Interviewer: How does a nanobody grip a site that mixes exposed strand backbone, hydrophobic side chains and charged loops? The target is a MerR-like DNA binding protein from Micromonosporaceae.

Target sequence: MITNPVTGEEWGTAFEIAAALGADITPKMIRNWATRDGLPAARLTGPGRGAVYYPLPAAEEIEQRKRSSRRGRPRTVRAA

Starting nanobody: EVQLVESGGGLVQAGGSLRLFCAASGFTFSDYTMAWLRQAPGKRREWVAYIDSDGNTDYADSVRDRFTISRDNAKNTVSLQMNSLKPEDTAIYFCAATKFKFVIILNPDKYYVHWGQGTQVTVSS

Co-folded model of the target and the binder:
Amino acid sequence: MITNPVTGEEWGTAFEIAAALGADITPKMIRNWATRDGLPAARLTGPGRGAVYYPLPAAEEIEQRKRSSRRGRPRTVRAA
Amino acid sequence: EVQLVESGGGLVQAGGSLRLFCAASGFTFSDYTMAWLRQAPGKRREWVAYIDSDGNTDYADSVRDRFTISRDNAKNTVSLQMNSLKPEDTAIYFCAATKFKFVIILNPDKYYVHWGQGTQVTVSS
Repeated sequence: MITNPVTGEEWGTAFEIAAALGADITPKMIRNWATRDGLPAARLTGPGRGAVYYPLPAAEEIEQRKRSSRRGRPRTVRAA
Repeated sequence: EVQLVESGGGLVQAGGSLRLFCAASGFTFSDYTMAWLRQAPGKRREWVAYIDSDGNTDYADSVRDRFTISRDNAKNTVSLQMNSLKPEDTAIYFCAATKFKFVIILNPDKYYVHWGQGTQVTVSS
């Protein structure tokens, strides 16, 4: 996870975001949310093609919206 | 006051070339990653190219090998050379800046720190 210094948001790879959201969330779902549900995606700058990162708060909002539309499917709570 | 001002847009025939410029002021330009994005009518704004503070570049697949981004830190400018233009390149082109180590490539509207007003590029067939 990497913190955006402008917004304070945490950003992670699809694996990191899926792990943060819960056991039923996969990296493929995170990538699909970027193409289908408006989840921002960023590329790490530097030499060559960088890895892709996603903002945790926006991913949490999308996941909450999808769980609400599925009624009665509880979200796995992150530690703390 | 931070300003990014785009110029160089216009009407051009398919197969032609244009060079866009972005003049920056009000921040330490050499510390920022600069990007070009574009928005066609009825479409979402899409990332086109970036150049980071060390001079590393990357491009969207749709413009790779046709567009070249460059920067001049002495003049606080970033430019986009656009060759072999196609009607699909018709859009408003925006210059954007970030100190974040990422360039937003999908759904970018909320995540660049500074934006210009845009310059229109129209490519006729």

Designer: It has to match hydrogen bonds, shape and charge at once. Here the binder's CDR3 runs along the target from Ala41 to Thr45, while CDR2 meets the loop from Thr45 to Arg49. Numbering is sequential along each chain, with no antibody scheme. All structures and binding changes are computed by a model, not measured.

Interviewer: What does V103Q do in CDR3?

Designer: It is predicted to destabilize the complex, so valine stays. Val103 pairs its backbone with target Arg43 and rests against Thr45. The glutamine variant cannot be placed reliably, so I can only infer that a longer, polar side chain suits this spot less well.

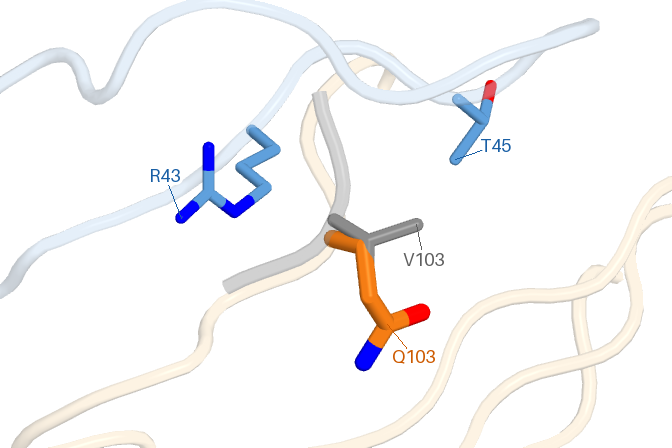
Close-up of V103Q with target Arg43 and Thr45, showing the old side chain in gray, the new one in orange and target residues in blue. Dashes in these pictures mark polar contacts in a single prediction; the text counts only contacts that most of the models share.

Interviewer: And F102L, next door?

Designer: That comes out ahead in the prediction and becomes the best design so far. Phe102 touches target Ile2, Trp11, Ala42, Arg43, Leu44 and Tyr53. Leucine gives up Ile2 and Arg43, while binder Phe100 picks up Ile2. A smaller, more flexible hydrophobe may settle more easily into this largely nonpolar patch.

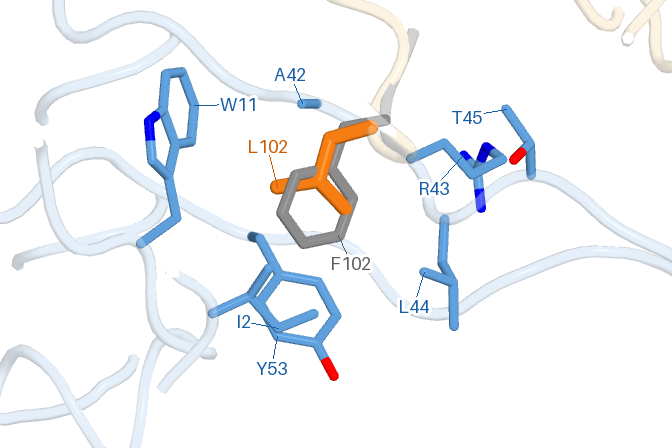
F102L among target Ile2, Trp11, Ala42, Leu44 and Tyr53.

Interviewer: With Leu102 in place, how does N56W fare in CDR2?

Designer: The prediction is essentially level, so asparagine stays. Both side chains lie against target Gly46 and Pro47, and the large ring finds no new partner. Binder Asn107 gains contact with target Pro40, to no evident benefit.

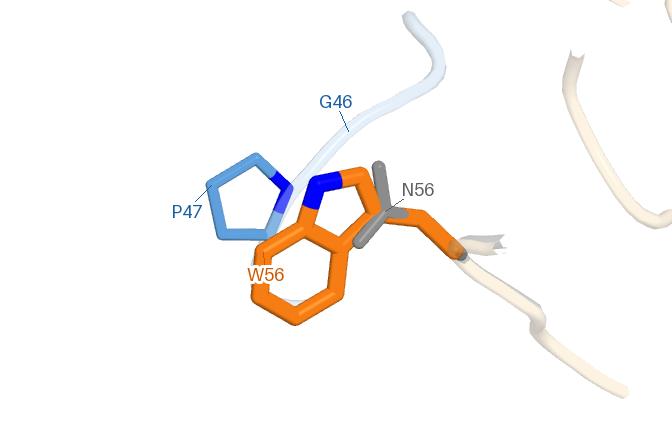
N56W beside target Gly46 and Pro47.

Interviewer: What about a charge there, N56D?

Designer: Predicted stability hardly moves, and the substitution is dropped. Aspartate touches the same target glycine and proline, neither of which offers a complementary charge.

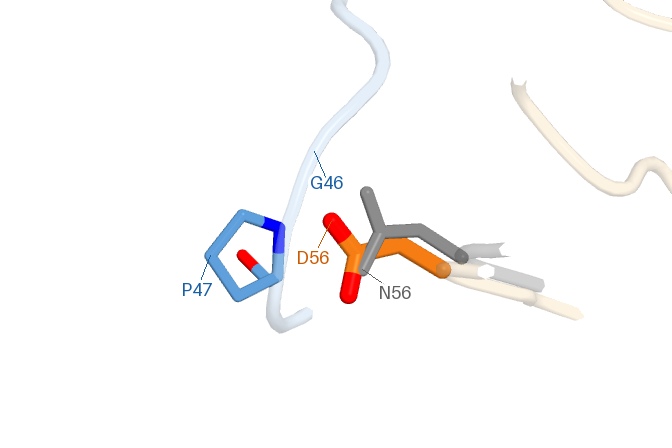
N56D beside target Gly46 and Pro47.

Interviewer: And N56H?

Designer: Another tie in the prediction, so Asn56 remains. Histidine keeps the same contacts. With such different residues doing equally well, this position seems to ask little of its side chain.

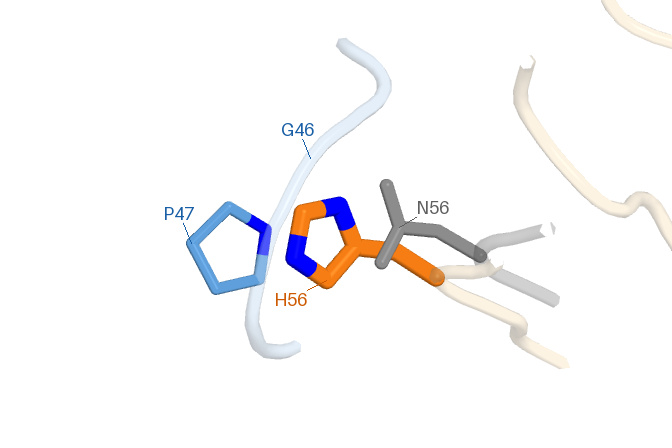
N56H beside target Gly46 and Pro47.

Interviewer: Back in CDR3, what does L102I do?

Designer: It comes out behind in the prediction, and leucine is kept. Isoleucine retains target Trp11, Ala42 and Leu44 but trades Tyr53 for Arg43. Binder Lys101 also loses target Ile2 and Leu44, while binder Tyr111 gains target Thr7. These isomers are equal in size, so branching next to the backbone probably fits this patch less well.

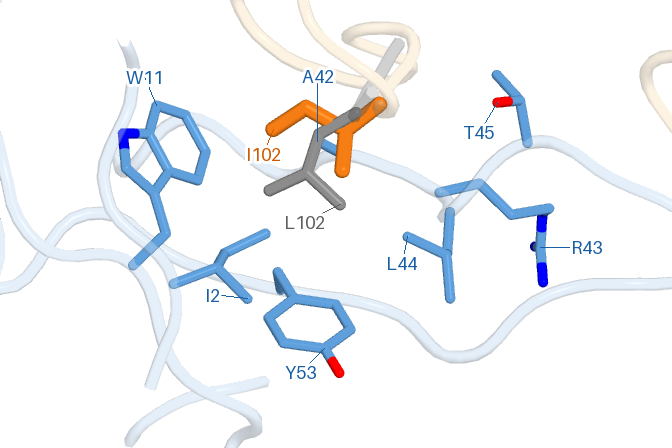
L102I among target Trp11, Ala42, Arg43, Leu44 and Tyr53.

Interviewer: How does the round with D58Y go?

Designer: It is predicted to destabilize the complex greatly, so aspartate stays. In CDR2, Asp58 forms a salt bridge with target Arg49. The variant has no dependable modelled arrangement, but tyrosine cannot supply that negative charge, and its bulk may add to the cost.

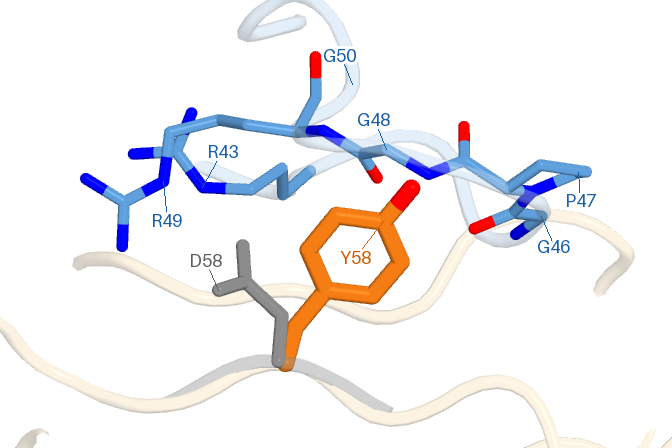
D58Y laid onto the earlier design's pose, near target Arg43 and Gly46 through Gly50.

Interviewer: And N107V in CDR3?

Designer: It falls far behind in the prediction and is set aside. Asn107 hydrogen bonds to the backbone of target Ala34 and Leu39 and nestles against Gly38 and Leu39. The variant's placement is uncertain, but valine's side chain cannot make such bonds, which plausibly explains the drop.

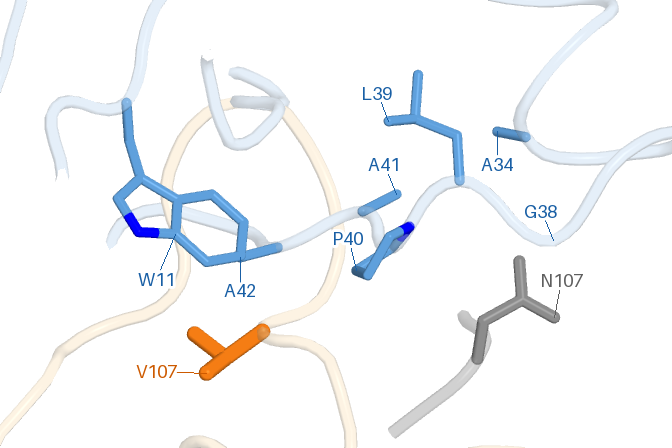
N107V laid onto the earlier design's pose, near target Ala34, Gly38, Leu39 and Pro40.

Interviewer: What happens with F100S?

Designer: The predicted complex is about as stable as before, so serine is not adopted. Phe100, in CDR3, covers target Ile2 through Pro5 and Trp11, whereas serine only grazes Asn4, Pro5 and Val6. Binder Lys101 loses target Ile2 and Leu44 too. The ring apparently gives little net benefit despite all it touches.

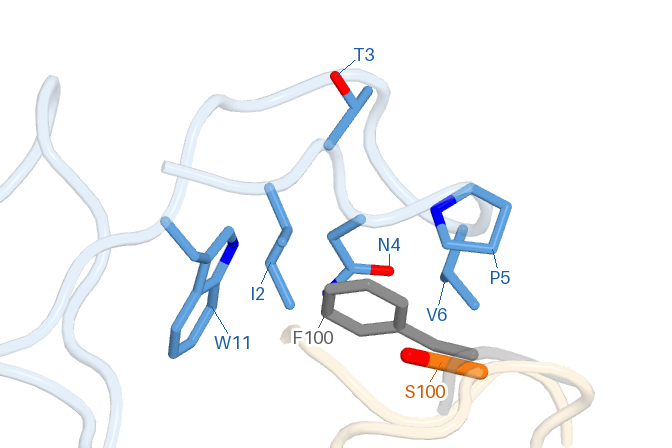
F100S near target Ile2 through Val6 and Trp11.

Interviewer: And Y59D in CDR2?

Designer: It makes no real difference to the prediction, and tyrosine stays. This position hydrogen bonds to target Arg49 through its backbone, which aspartate does equally.

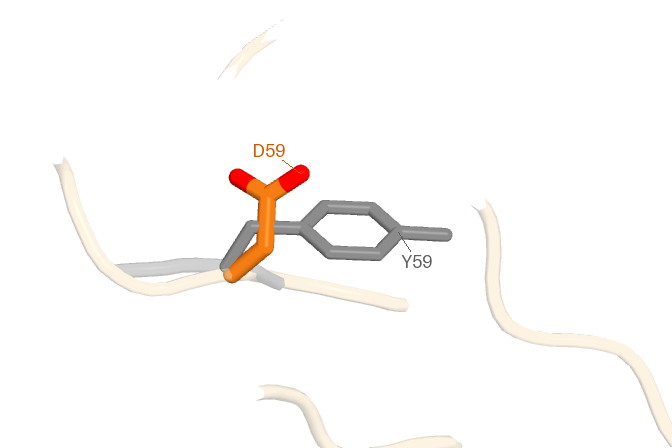
Y59D, with no target residue close enough to be drawn.

Interviewer: What does I104V do in CDR3?

Designer: It is predicted to stabilize the complex greatly, and joins Leu102 in the best design so far. Ile104 touches target Trp11, while valine touches both Trp11 and Ala42. Binder Leu102 gains target Ile2 and binder Asn107 gains target Pro40, though binder Ile105 loses target Ala42. Trimming one carbon may let the whole loop seat better.

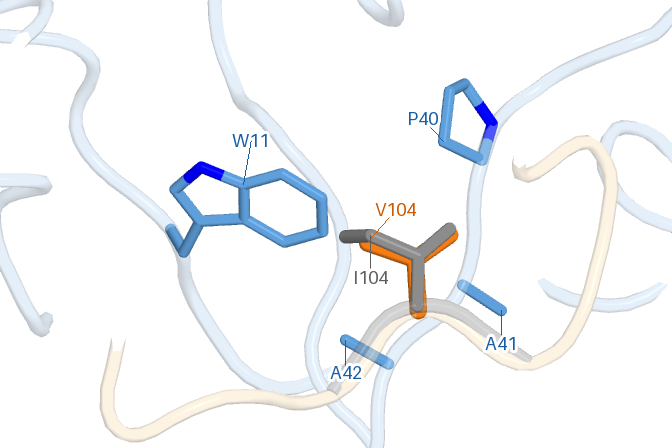
I104V near target Trp11, Pro40, Ala41 and Ala42.

Interviewer: And V104W at that same position?

Designer: That comes out far behind in the prediction, so valine is kept. Tryptophan still meets target Trp11 but exchanges Ala42 for Pro40. Binder Asn107 and Tyr111 both lose that proline, and binder Leu102 loses target Ile2, although binder Ile105 gains target Ala42 and Val52. The bulky ring seems to displace its neighbors.

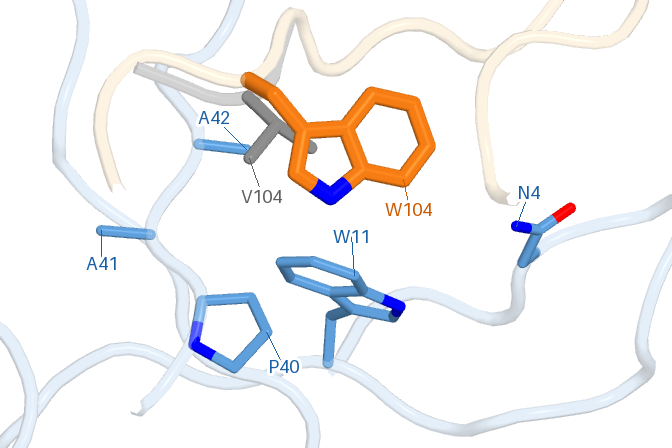
V104W near target Asn4, Trp11, Pro40 and Ala42.

Interviewer: How about Y59V?

Designer: It is level in the prediction and is not carried forward. The backbone hydrogen bond to target Arg49 persists, again suggesting that the side chain matters little.

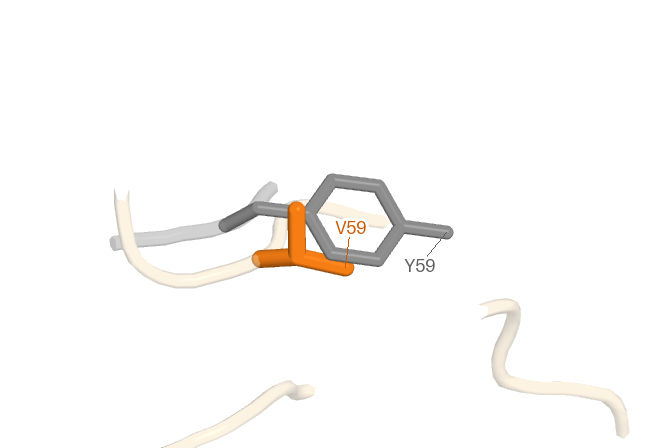
Y59V, with no target residue near enough to be shown.

Interviewer: What does the round with N107I give?

Designer: A large predicted destabilization, so Asn107 stays. The model cannot settle on a placement for this variant. Like valine, isoleucine lacks the amide that bonds to the backbone of target Ala34 and Leu39, and hydrophobic bulk appears to be no replacement.

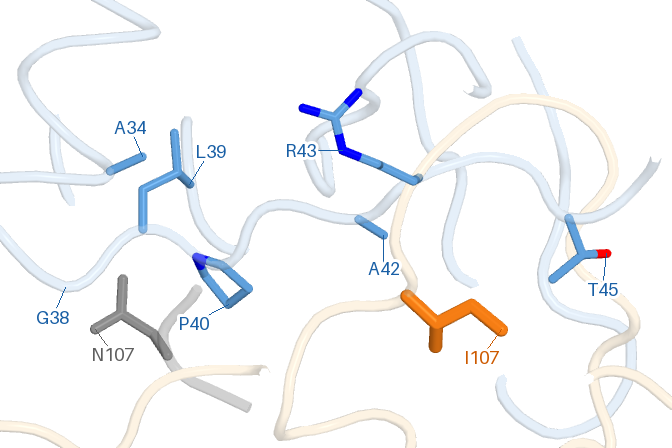
N107I laid onto the earlier design's pose, near target Ala34, Gly38, Leu39 and Pro40.

Interviewer: And its neighbor, L106I?

Designer: The prediction is about even, and leucine remains. Isoleucine keeps the backbone pairing and contact with target Ala41 but loses Ala34. Binder Leu102 and Ile105 lose target Ala42 and Ala41, respectively. The preserved backbone bond may matter more here than exact shape.

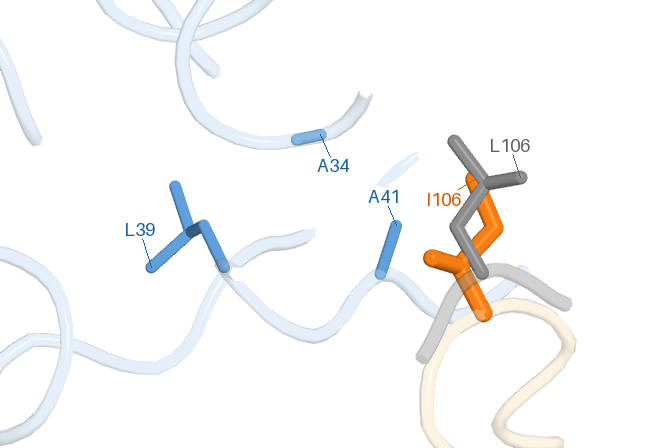
L106I near target Ala34, Leu39 and Ala41.

Interviewer: What about F100G?

Designer: It comes out ahead in the prediction and is carried into the best design so far. Glycine gives up the ring's broad coverage and merely brushes target Pro5. Binder Lys101 loses target Ile2, binder Ile105 loses side-chain contact with target Ala41, and binder Asn107 loses its bond to target Ala34. These losses don't explain the gain. Since serine is neutral in effect, glycine's unusual backbone freedom may be what helps.

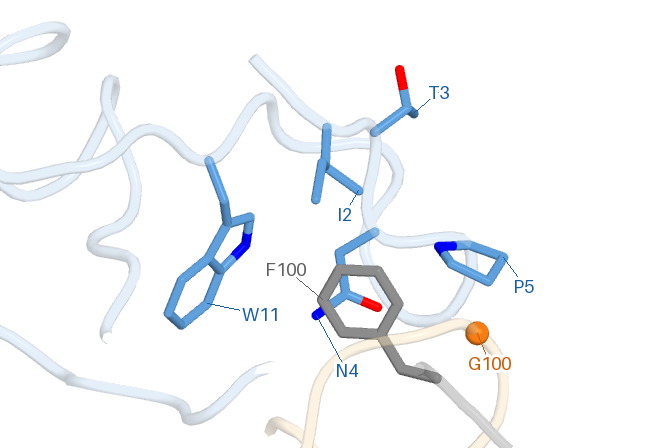
F100G near target Ile2 through Pro5 and Trp11.

Interviewer: And D52F in CDR2?

Designer: It is predicted to destabilize the complex severely, so aspartate stays. Phenylalanine still touches target Thr45 but loses the hydrogen bond to the Gly46 backbone. Binder Asn56 also leaves target Gly46 and Pro47, and the salt bridge from binder Asp58 to target Arg49 disappears. The small polar residue probably helps hold the two loops together.

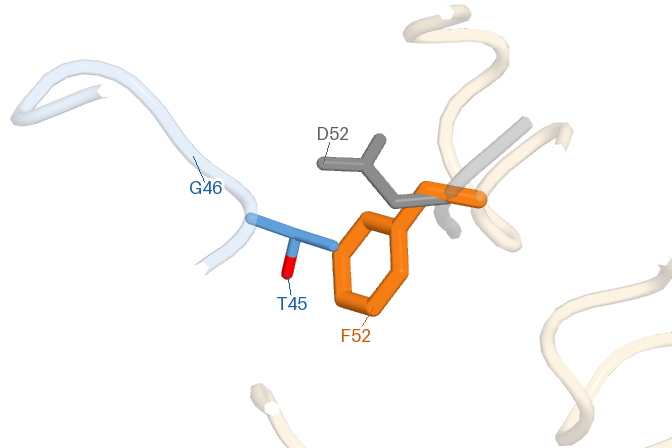
D52F beside target Thr45 and Gly46.

Interviewer: Which design ranks highest overall?

Designer: F100G+F102L+I104V, far ahead of the start in the prediction and with a confidently modelled interface.

Its sequence: EVQLVESGGGLVQAGGSLRLFCAASGFTFSDYTMAWLRQAPGKRREWVAYIDSDGNTDYADSVRDRFTISRDNAKNTVSLQMNSLKPEDTAIYFCAATKGKLVVILNPDKYYVHWGQGTQVTVSS

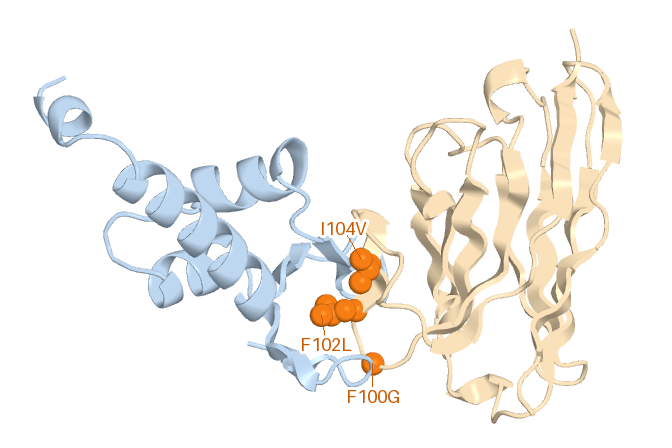
The whole final complex, with the target pale blue, the binder pale orange and the side chains that differ from the start as orange spheres.

Interviewer: So what does this target want from a binder?

Designer: The predictions favor a CDR3 whose positions 101, 103, 105 and 106 pair with the backbone of target Thr45, Arg43 and Ala41. Around target Trp11 and Ala42, they prefer modest hydrophobes: leucine over phenylalanine or isoleucine at binder position 102, and valine over isoleucine or tryptophan at 104. They also favor valine over glutamine at 103, and glycine at 100.

On either side, they favor polar anchors: binder Asn107 against the backbone around target Leu39, binder Asp52 against target Gly46, and binder Asp58 opposite target Arg49. Binder positions 56, 59 and 106 tolerate the substitutions tried. What the predictions most disfavor is a bulky ring at 104, or a hydrophobic or aromatic residue in place of one of those anchors.